Changing a nanobody against a bacterial STAS domain

The target is a bacterial STAS domain-containing protein, or possibly one domain of it, and the binder is a 125-residue nanobody.

Target sequence: MKPIFECDGEVCHISGATTFSYLDGLSKDLLTHAGKQQDMKIDLKQVSDCDSAFVALLMACLQIKKKQNQTLSLFGCPKKVLEMIDVYGLAESGIQIG

Starting binder: QVQLQESGGGTVQPGGSLKLSCSAAPEPGFSIDEMGWFRQAPGQEREFVAGIKWSSGSTYYADSVKGRFTISRDNAMNAVYLQMNSVKAEDTAVYYCAALGTGRGGNLIILQLYWGQGTQVTVSS

Backbone model:
């Protein structure tokens, strides 16, 4: 399922598959948002599938936010997303998991 | 960091075959997790073609190329290949190699995506 990235005020939502095959389109959306001068908050409750490509995108967003002295927070992480975060050590990178 | 270099592009007749190659030159401490191919035809958005997970060797393909294209790898050479068979006019595009890999930024593990420069494939009579 093609991923959709939409923002509702302070919180953005991702739905669908956040896998390698959809990476190009999803990365443009996420990196554009990460460049804004505000904390980045993403609801992942509707993410249906993911792989390590999603982790790479999140780390790229985190690097941008750290350079801006801002935060990246994830909410509603499905079990598969949490497992991937754990495998690649993303929690130690400074990403906030709610 | 990794540098990616595509090769093997060119002109091929409909129904013919062509093999693309992509070599990765990773910096020390960088390891590849997945590689694949994307393509972009004139006036169209870039689309996924094929991927291979590095540790397992598992492959997967866009529906438009299943049964005609095969992705493979050479771990010793850090290379990935795309065998294109039974090519069609709609396969005409710039083909991009992509790599997803991990490295170190100080004490942190960093997972990043890298793109090659692209190689042109033209299917014409």
């Amino acid at each position: 399922m093609k991923p959709i990235f939409e923002c509702d005020g302070e919180v953005c939502h991702i739905s669908g598959a956040t896998t390698f095959s959809y990476l190009d389109g999803l990365s443009k959306d996420l990196l554009t948002h990460a460049g804004k001068q505000q904390d980045m908050k993403i609801d992942l409750k509707q993410v249906s599938d993911c792989d390590s490509a999603f982790v790479a995108l999140l780390m790229a967003c985190l690097q941008i936010k750290k350079k801006q002295n801002q935060t990246l927070s994830l909410f509603g992480c499905p079990k598969k997303v949490l497992e991937m975060i754990d495998v690649y050590g993303l929690a130690e990178s400074g990403i906030q998991i709610g | 960091q990794v540098q990616l270099q595509e090769s093997g592009g060119g002109t091929v007749q409909p129904g013919g075959s062509l093999k693309l190659s992509c070599s990765a030159a990773p910096e020390p401490g960088f390891s590849i997790d997945e590689m694949g191919w994307f393509r972009q035809a004139p006036g169209q958005e870039r689309e996924f073609v094929a991927g291979i997970k590095w540790s397992s060797g598992s492959t997967y393909y866009a529906d438009s190329v299943k049964g005609r294209f095969t992705i493979s790898r050479d771990n010793a050479m850090n290379a990935v290949y795309l065998q294109m068979n039974s090519v069609k006019a709609e396969d005409t595009a710039v083909y991009y190699c992509a790599a997803l890999g991990t490295g170190r930024g100080g004490n942190l593990i960093i997972l990043q995506l890298y793109w090659g420069q692209g190689t042109q494939v033209t299917v014409s009579s």

The target's site combines helix residues Leu23, Asp24, Ser52, Ala53, Val55, Ala56, Leu57, Met59 and Tyr88 with loop residues Phe20, Ser21 and Asp51. Every structure and binding outcome here is computed, not measured. Each round changes the best binder so far, the running best. Numbering is sequential along each chain and follows no antibody scheme.

1. Problem: Binder Glu34 (CDR1) rests on target Phe20 near the like-charged Asp51, while binder Ile109 (CDR3) grazes target Met59 and Tyr88. Is p.Glu34Gln/p.Ile109Val worse at binding than the starting design? Solution: No, it is predicted to be better, and both changes are kept. Gln34 retains Phe20 and hydrogen-bonds to target Asp51 and Ser52. Binder Asp33 and Tyr60 gain contacts, while binder Lys53 loses its salt bridge to Asp51. Relieving repulsion may help, but this round isolates neither change.

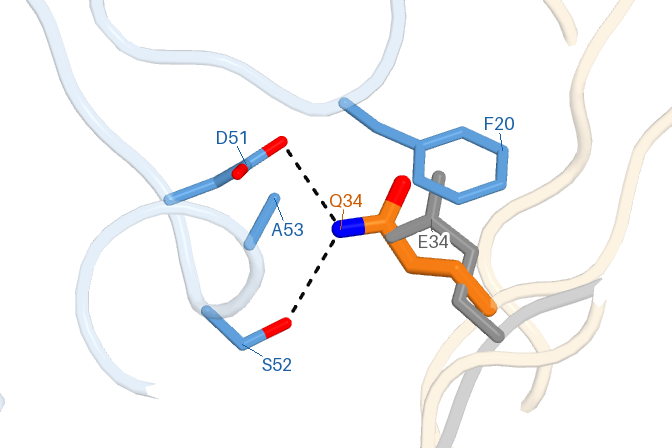
Change p.Glu34Gln, old side chain gray and new orange, with target Phe20, Asp51, Ser52 and Ala53 in blue. The close-ups each come from a single predicted structure, whose polar contacts are dashed; the text follows the consensus of the predictions, so the two can differ.

2. Problem: Binder Leu100 (CDR3) lies against target Ser52 and Ala53. Should p.Leu100Val bind worse than the running best? Solution: No, it is predicted to bind far better and is carried forward. Valine keeps both contacts and adds target Phe20, while binder Phe38 reaches target Leu23 and Asp24. A shorter, beta-branched side chain may let the surfaces settle closer.

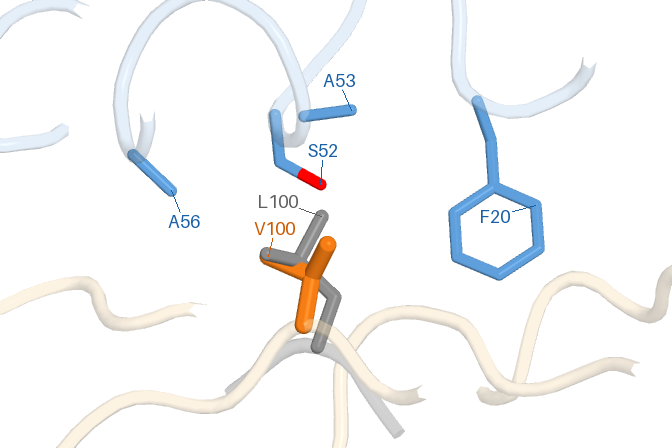
Change p.Leu100Val beside target Phe20, Ser52, Ala53 and Ala56.

3. Problem: Binder Lys53 (CDR2) again pairs with target Asp51, and binder Leu111 (CDR3) covers target Ser52, Val55, Ala56, Met59 and Tyr88. Tighter or looser binding after p.Lys53Arg/p.Leu111Ser? Solution: Looser, by prediction, so both are dropped. Arginine preserves the salt bridge. Serine hydrogen-bonds to the Ser52 backbone but gives up Met59 and Tyr88. Lost hydrophobic coverage is a plausible cause, though arginine may contribute.

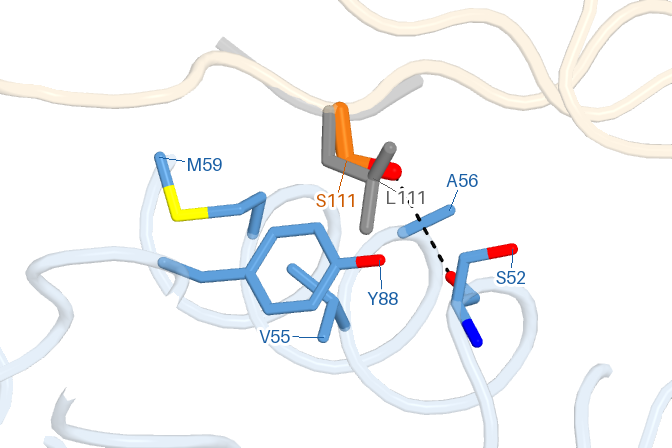
Change p.Leu111Ser beside target Ser52, Val55, Ala56, Met59 and Tyr88.

4. Problem: In CDR3, Val100 contacts target Phe20, Ser52 and Ala53, while binder Gly103 has no steady partner. Does p.Val100Ala/p.Gly103Ile improve binding? Solution: No, predicted binding is far worse, and neither is kept. Ala100 retains only Ala53, and Ile103 finds no lasting contact. Alanine may underfill its space, and replacing glycine may strain the loop.

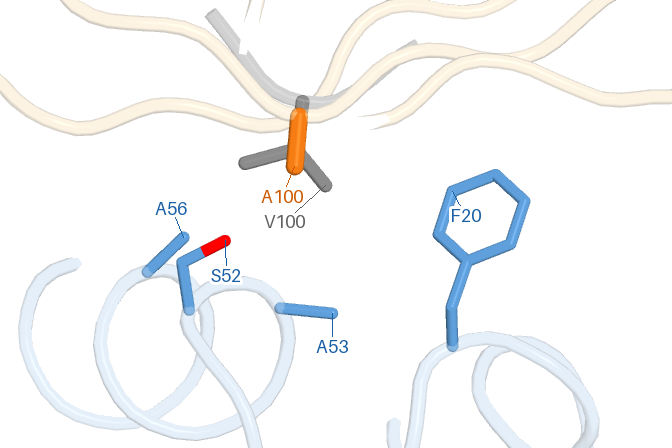
Change p.Val100Ala beside target Phe20, Ser52, Ala53 and Ala56.

5. Problem: Binder Gln34 touches target Phe20 and hydrogen-bonds to Asp51 and Ser52, while binder Leu111 covers the target patch around Val55. What is the expected outcome of p.Gln34Glu/p.Leu111Asp? Solution: Likely greatly impaired, so the running best stands. No reliable pose emerges to show new contacts. Burying aspartate against a largely nonpolar patch is probably costly, though the changes are not separated here.

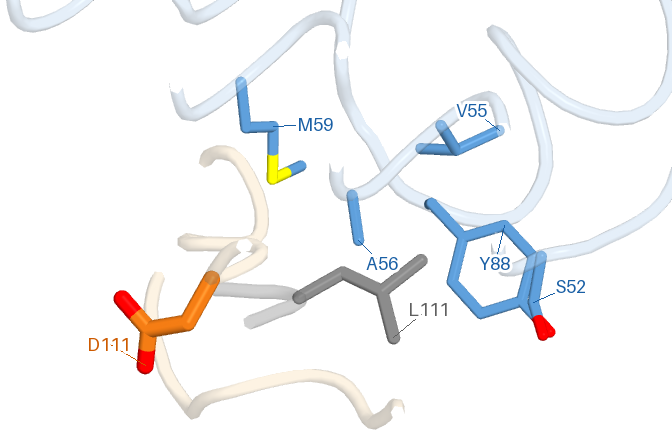
Change p.Leu111Asp laid onto the earlier pose, with target Ser52, Val55, Ala56, Met59 and Tyr88.

6. Problem: Binder Leu113 (CDR3) meets target Leu23, Ala56 and Leu57. What's the likely effect of p.Leu113Val? Solution: A predicted gain in binding, making this the running best. Valine touches only Leu23, so the contacts do not explain the gain.

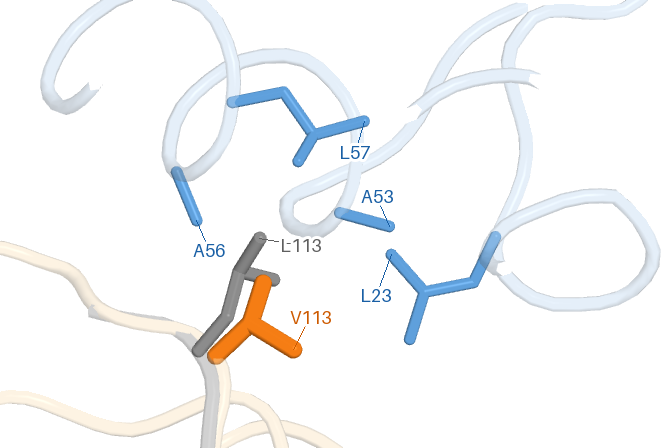
Change p.Leu113Val beside target Leu23, Ala53, Ala56 and Leu57.

7. Problem: Binder Asp33 (CDR1) hydrogen-bonds to target Ser52 and Tyr88. Is p.Asp33Gln worse at binding than the running best? Solution: No, they are predicted to be comparable, and aspartate stays. Glutamine bonds to Tyr88 but merely rests against Ser52, suggesting that this Ser52 hydrogen bond is dispensable.

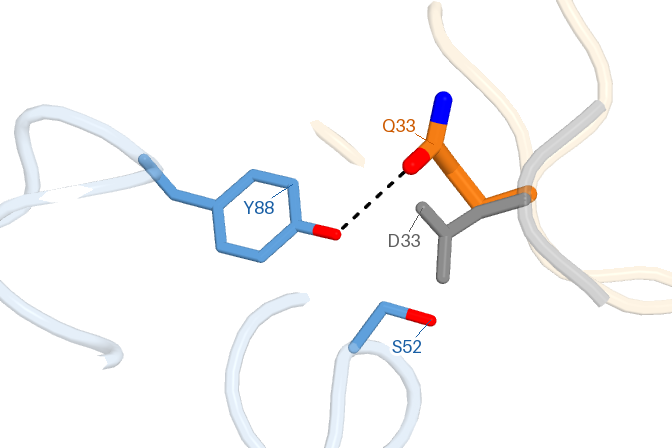
Change p.Asp33Gln beside target Ser52 and Tyr88.

8. Problem: In CDR3, Ala98 brushes target Phe20 and Leu23, and binder Val113 sits against Leu23. Should p.Ala98Tyr/p.Val113Ser bind worse than the running best? Solution: Yes, far worse by prediction, and both are discarded. The binder cannot be placed with confidence. Tyrosine may crowd the interface, serine may weaken a hydrophobic contact, or both.

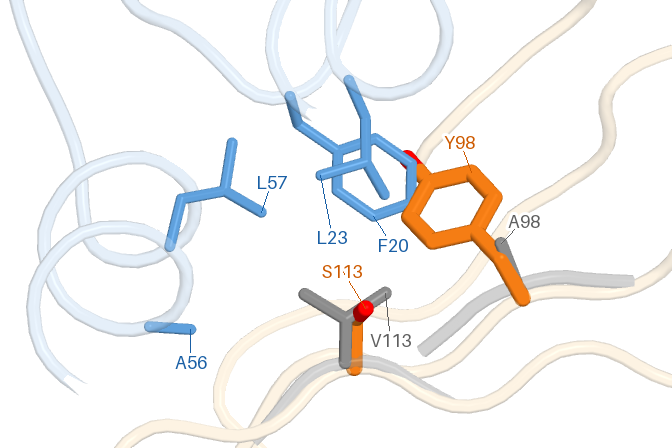
Changes p.Ala98Tyr/p.Val113Ser laid onto the earlier pose, with target Phe20, Leu23, Ala56 and Leu57.

9. Problem: Binder Gln112 (CDR3) skims target Ala56. Tighter or looser binding after p.Gln112Met? Solution: Neither, really, as modelled, so glutamine stays. Methionine also only skims Ala56, probably burying too little of its nonpolar surface to help.

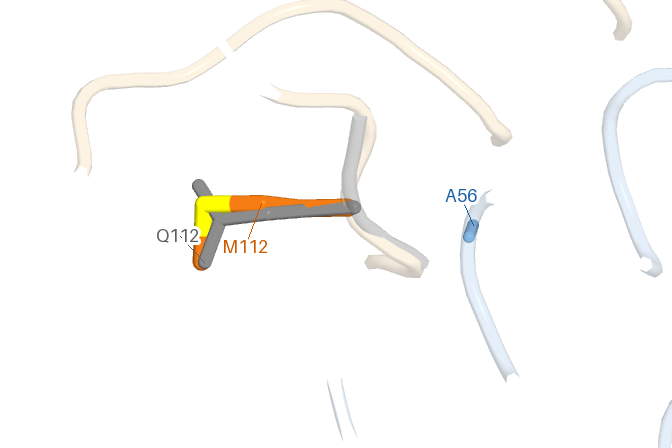
Change p.Gln112Met beside target Ala56.

10. Problem: Binder Val100 nestles against target Phe20, Ser52 and Ala53. Does p.Val100Ile improve binding? Solution: No, it is predicted to be roughly neutral, and valine stays. Isoleucine adds target Leu23 and Ala56, while binder Trp115 loses target Asp24. Since isoleucine matches valine and the equally large leucine does not, beta-branching may matter more than added bulk.

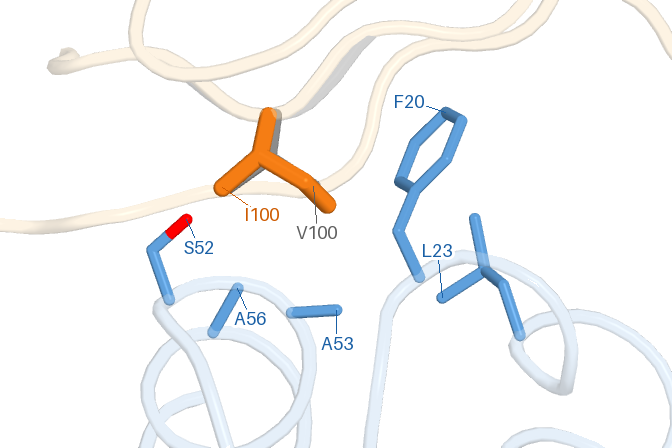
Change p.Val100Ile beside target Phe20, Leu23, Ser52, Ala53 and Ala56.

11. Problem: Binder Gly36 (CDR1) just reaches target Phe20. What outcome is expected for p.Gly36Asp relative to the running best? Solution: Likely severely impaired, so glycine stays. There is no dependable pose. The space beside the Phe20 ring may be too tight for a side chain, especially a charged one.

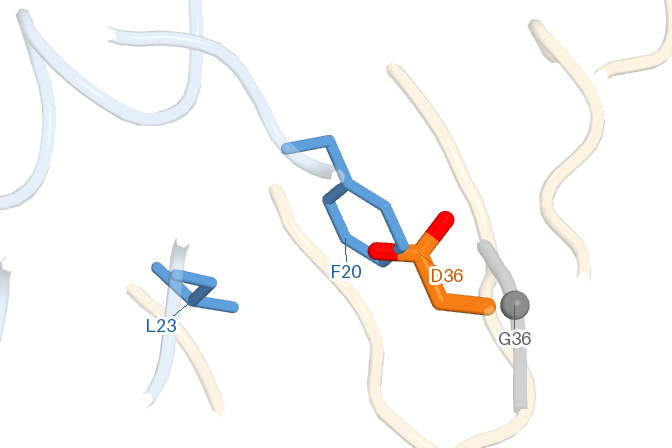
Change p.Gly36Asp laid onto the earlier pose, with target Phe20 and Leu23.

12. Problem: Binder Tyr60 (CDR2) leans on target Phe20. What's the likely effect of p.Tyr60Arg? Solution: No real change is predicted, and tyrosine stays. Arginine leaves Phe20 and only brushes target Ser21, so this aromatic contact appears optional.

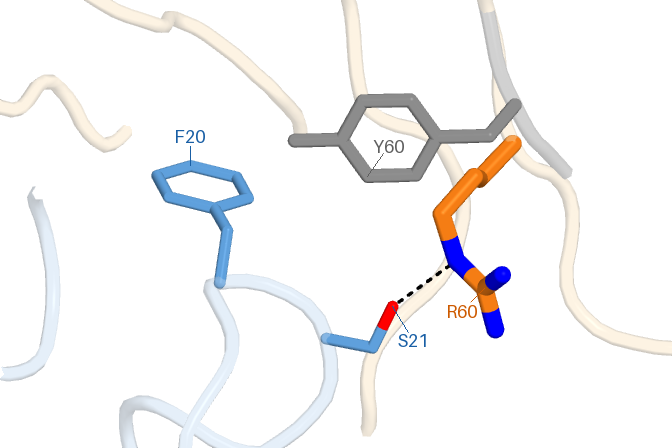
Change p.Tyr60Arg beside target Phe20 and Ser21.

13. Problem: Binder Ile110 (CDR3) lightly touches target Met59. Is p.Ile110Glu worse at binding than the running best? Solution: No, computed binding is comparable, and isoleucine stays. Glutamate makes no persistent target contact, so its charge probably remains in water.

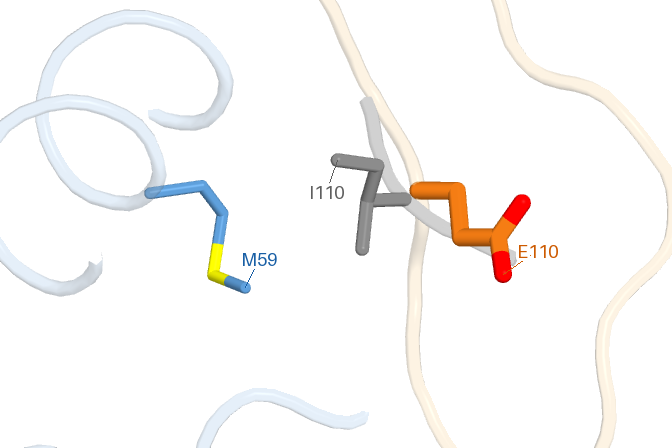
Change p.Ile110Glu beside target Met59.

14. Problem: Binder Ala98 lies just within reach of target Phe20 and Leu23. Should p.Ala98Gly bind worse than the running best? Solution: Yes, it is expected to bind worse and is dropped. Glycine keeps only a faint contact with Phe20. Alanine's methyl group may fill a small gap or steady the backbone.

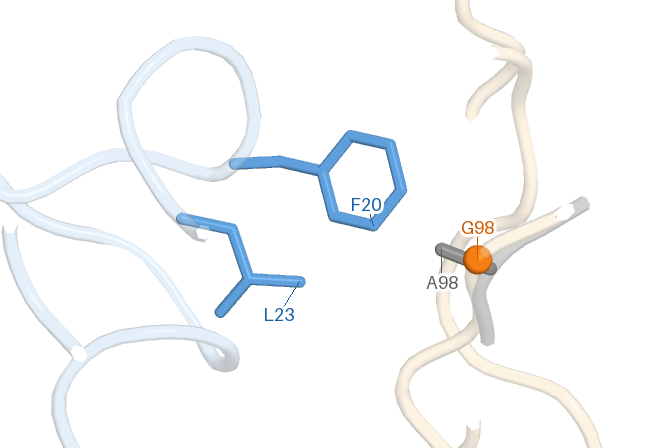
Change p.Ala98Gly beside target Phe20 and Leu23.

15. Problem: Binder Val100 spans target Phe20, Ser52 and Ala53. Tighter or looser binding after p.Val100Ala alone? Solution: Looser, as modelled, so valine stays. Alanine touches only Phe20, and binder Asp33 loses its hydrogen bond to Ser52. Alanine seems too small to bridge these residues, which may explain part of round 4.

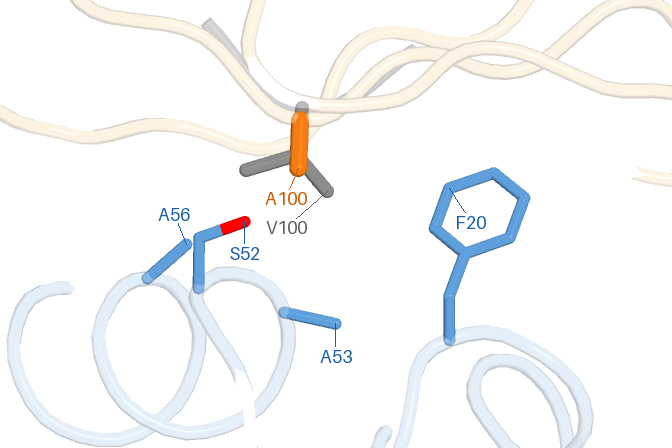
Change p.Val100Ala with target Phe20, Ser52, Ala53 and Ala56.

16. Problem: Binder Gln34 rests on target Phe20 and hydrogen-bonds to Asp51 and Ser52. Does p.Gln34Glu improve binding? Solution: No, the prediction is roughly neutral, and glutamine stays. Glutamate keeps Phe20 but loses those bonds and brings like charge near Asp51. A salt bridge from binder Lys53 to Asp51 and added packing against target Tyr88 may compensate. This points to p.Leu111Asp as the likelier cause in round 5 and leaves the source of round 1's gain uncertain.

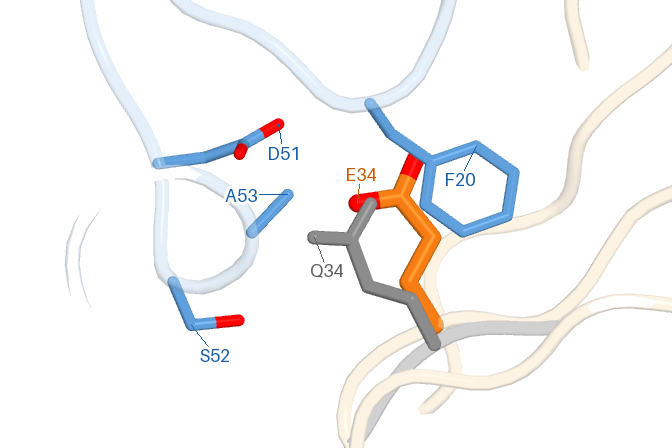
Change p.Gln34Glu beside target Phe20, Asp51, Ser52 and Ala53.

17. Problem: Binder Asp33 holds hydrogen bonds with target Ser52 and Tyr88. What is the expected outcome of p.Asp33Val? Solution: Likely comparable to the running best, which stands. Valine's side chain cannot form these bonds and hardly reaches either residue, suggesting that they bring little net benefit.

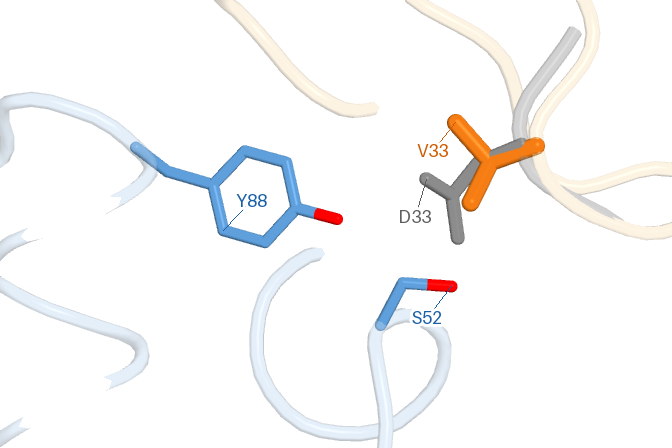
Change p.Asp33Val beside target Ser52 and Tyr88.

18. Problem: Binder Gly36 and Ala98 both graze target Phe20, with Ala98 also near target Leu23. What's the likely effect of p.Gly36Met/p.Ala98Gln? Solution: A large predicted loss in binding, so neither is kept. No trustworthy pose is found. Either longer side chain could obstruct the space that Phe20 occupies.

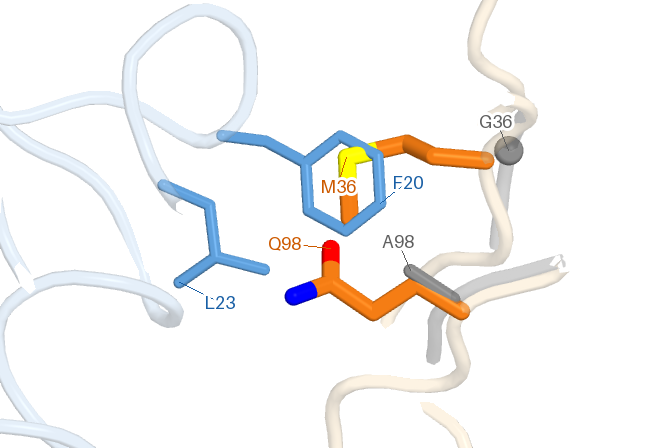
Changes p.Gly36Met/p.Ala98Gln laid onto the earlier pose, with target Phe20 and Leu23.

The overall best design, from round 6, carries p.Glu34Gln/p.Leu100Val/p.Ile109Val/p.Leu113Val. It is predicted to bind far better than the start, with a confidently modelled interface.

Final binder: QVQLQESGGGTVQPGGSLKLSCSAAPEPGFSIDQMGWFRQAPGQEREFVAGIKWSSGSTYYADSVKGRFTISRDNAMNAVYLQMNSVKAEDTAVYYCAAVGTGRGGNLVILQVYWGQGTQVTVSS

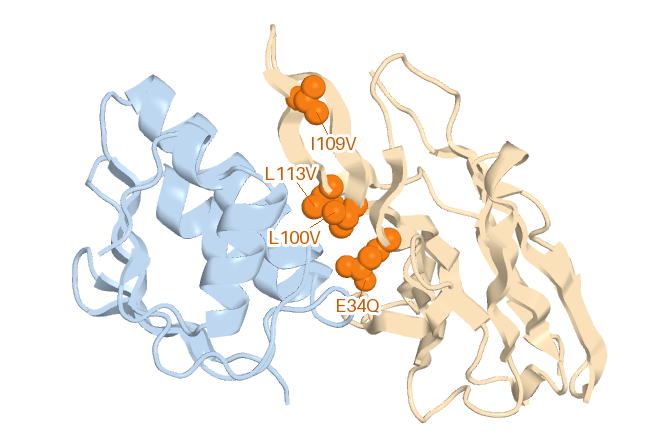
The final complex, target pale blue and binder pale orange, with side chains that differ from the start as orange spheres.

The predictions favor a close, mostly hydrophobic fit to this target. On the binder, that means valine or isoleucine at 100 against target Phe20, Ser52 and Ala53, leucine at 111 across target Val55, Ala56, Met59 and Tyr88, and valine at 113 against target Leu23. The binder's framework also takes part, though it goes untested: Phe38, Phe48 and Trp115 supply aromatic packing, and Arg46 forms a salt bridge with target Asp24.

Binder positions 33, 34, 60, 110 and 112 tolerate the single changes tried, even when hydrogen bonds are lost. The predictions favor keeping glycine at 36 and alanine at 98, light as their contacts are. They argue against shrinking 98 or 100 and against aspartate at 36. Less certainly, because the evidence comes from paired changes, they also argue against bulk at 36 or 98 and polar side chains at 111 or 113.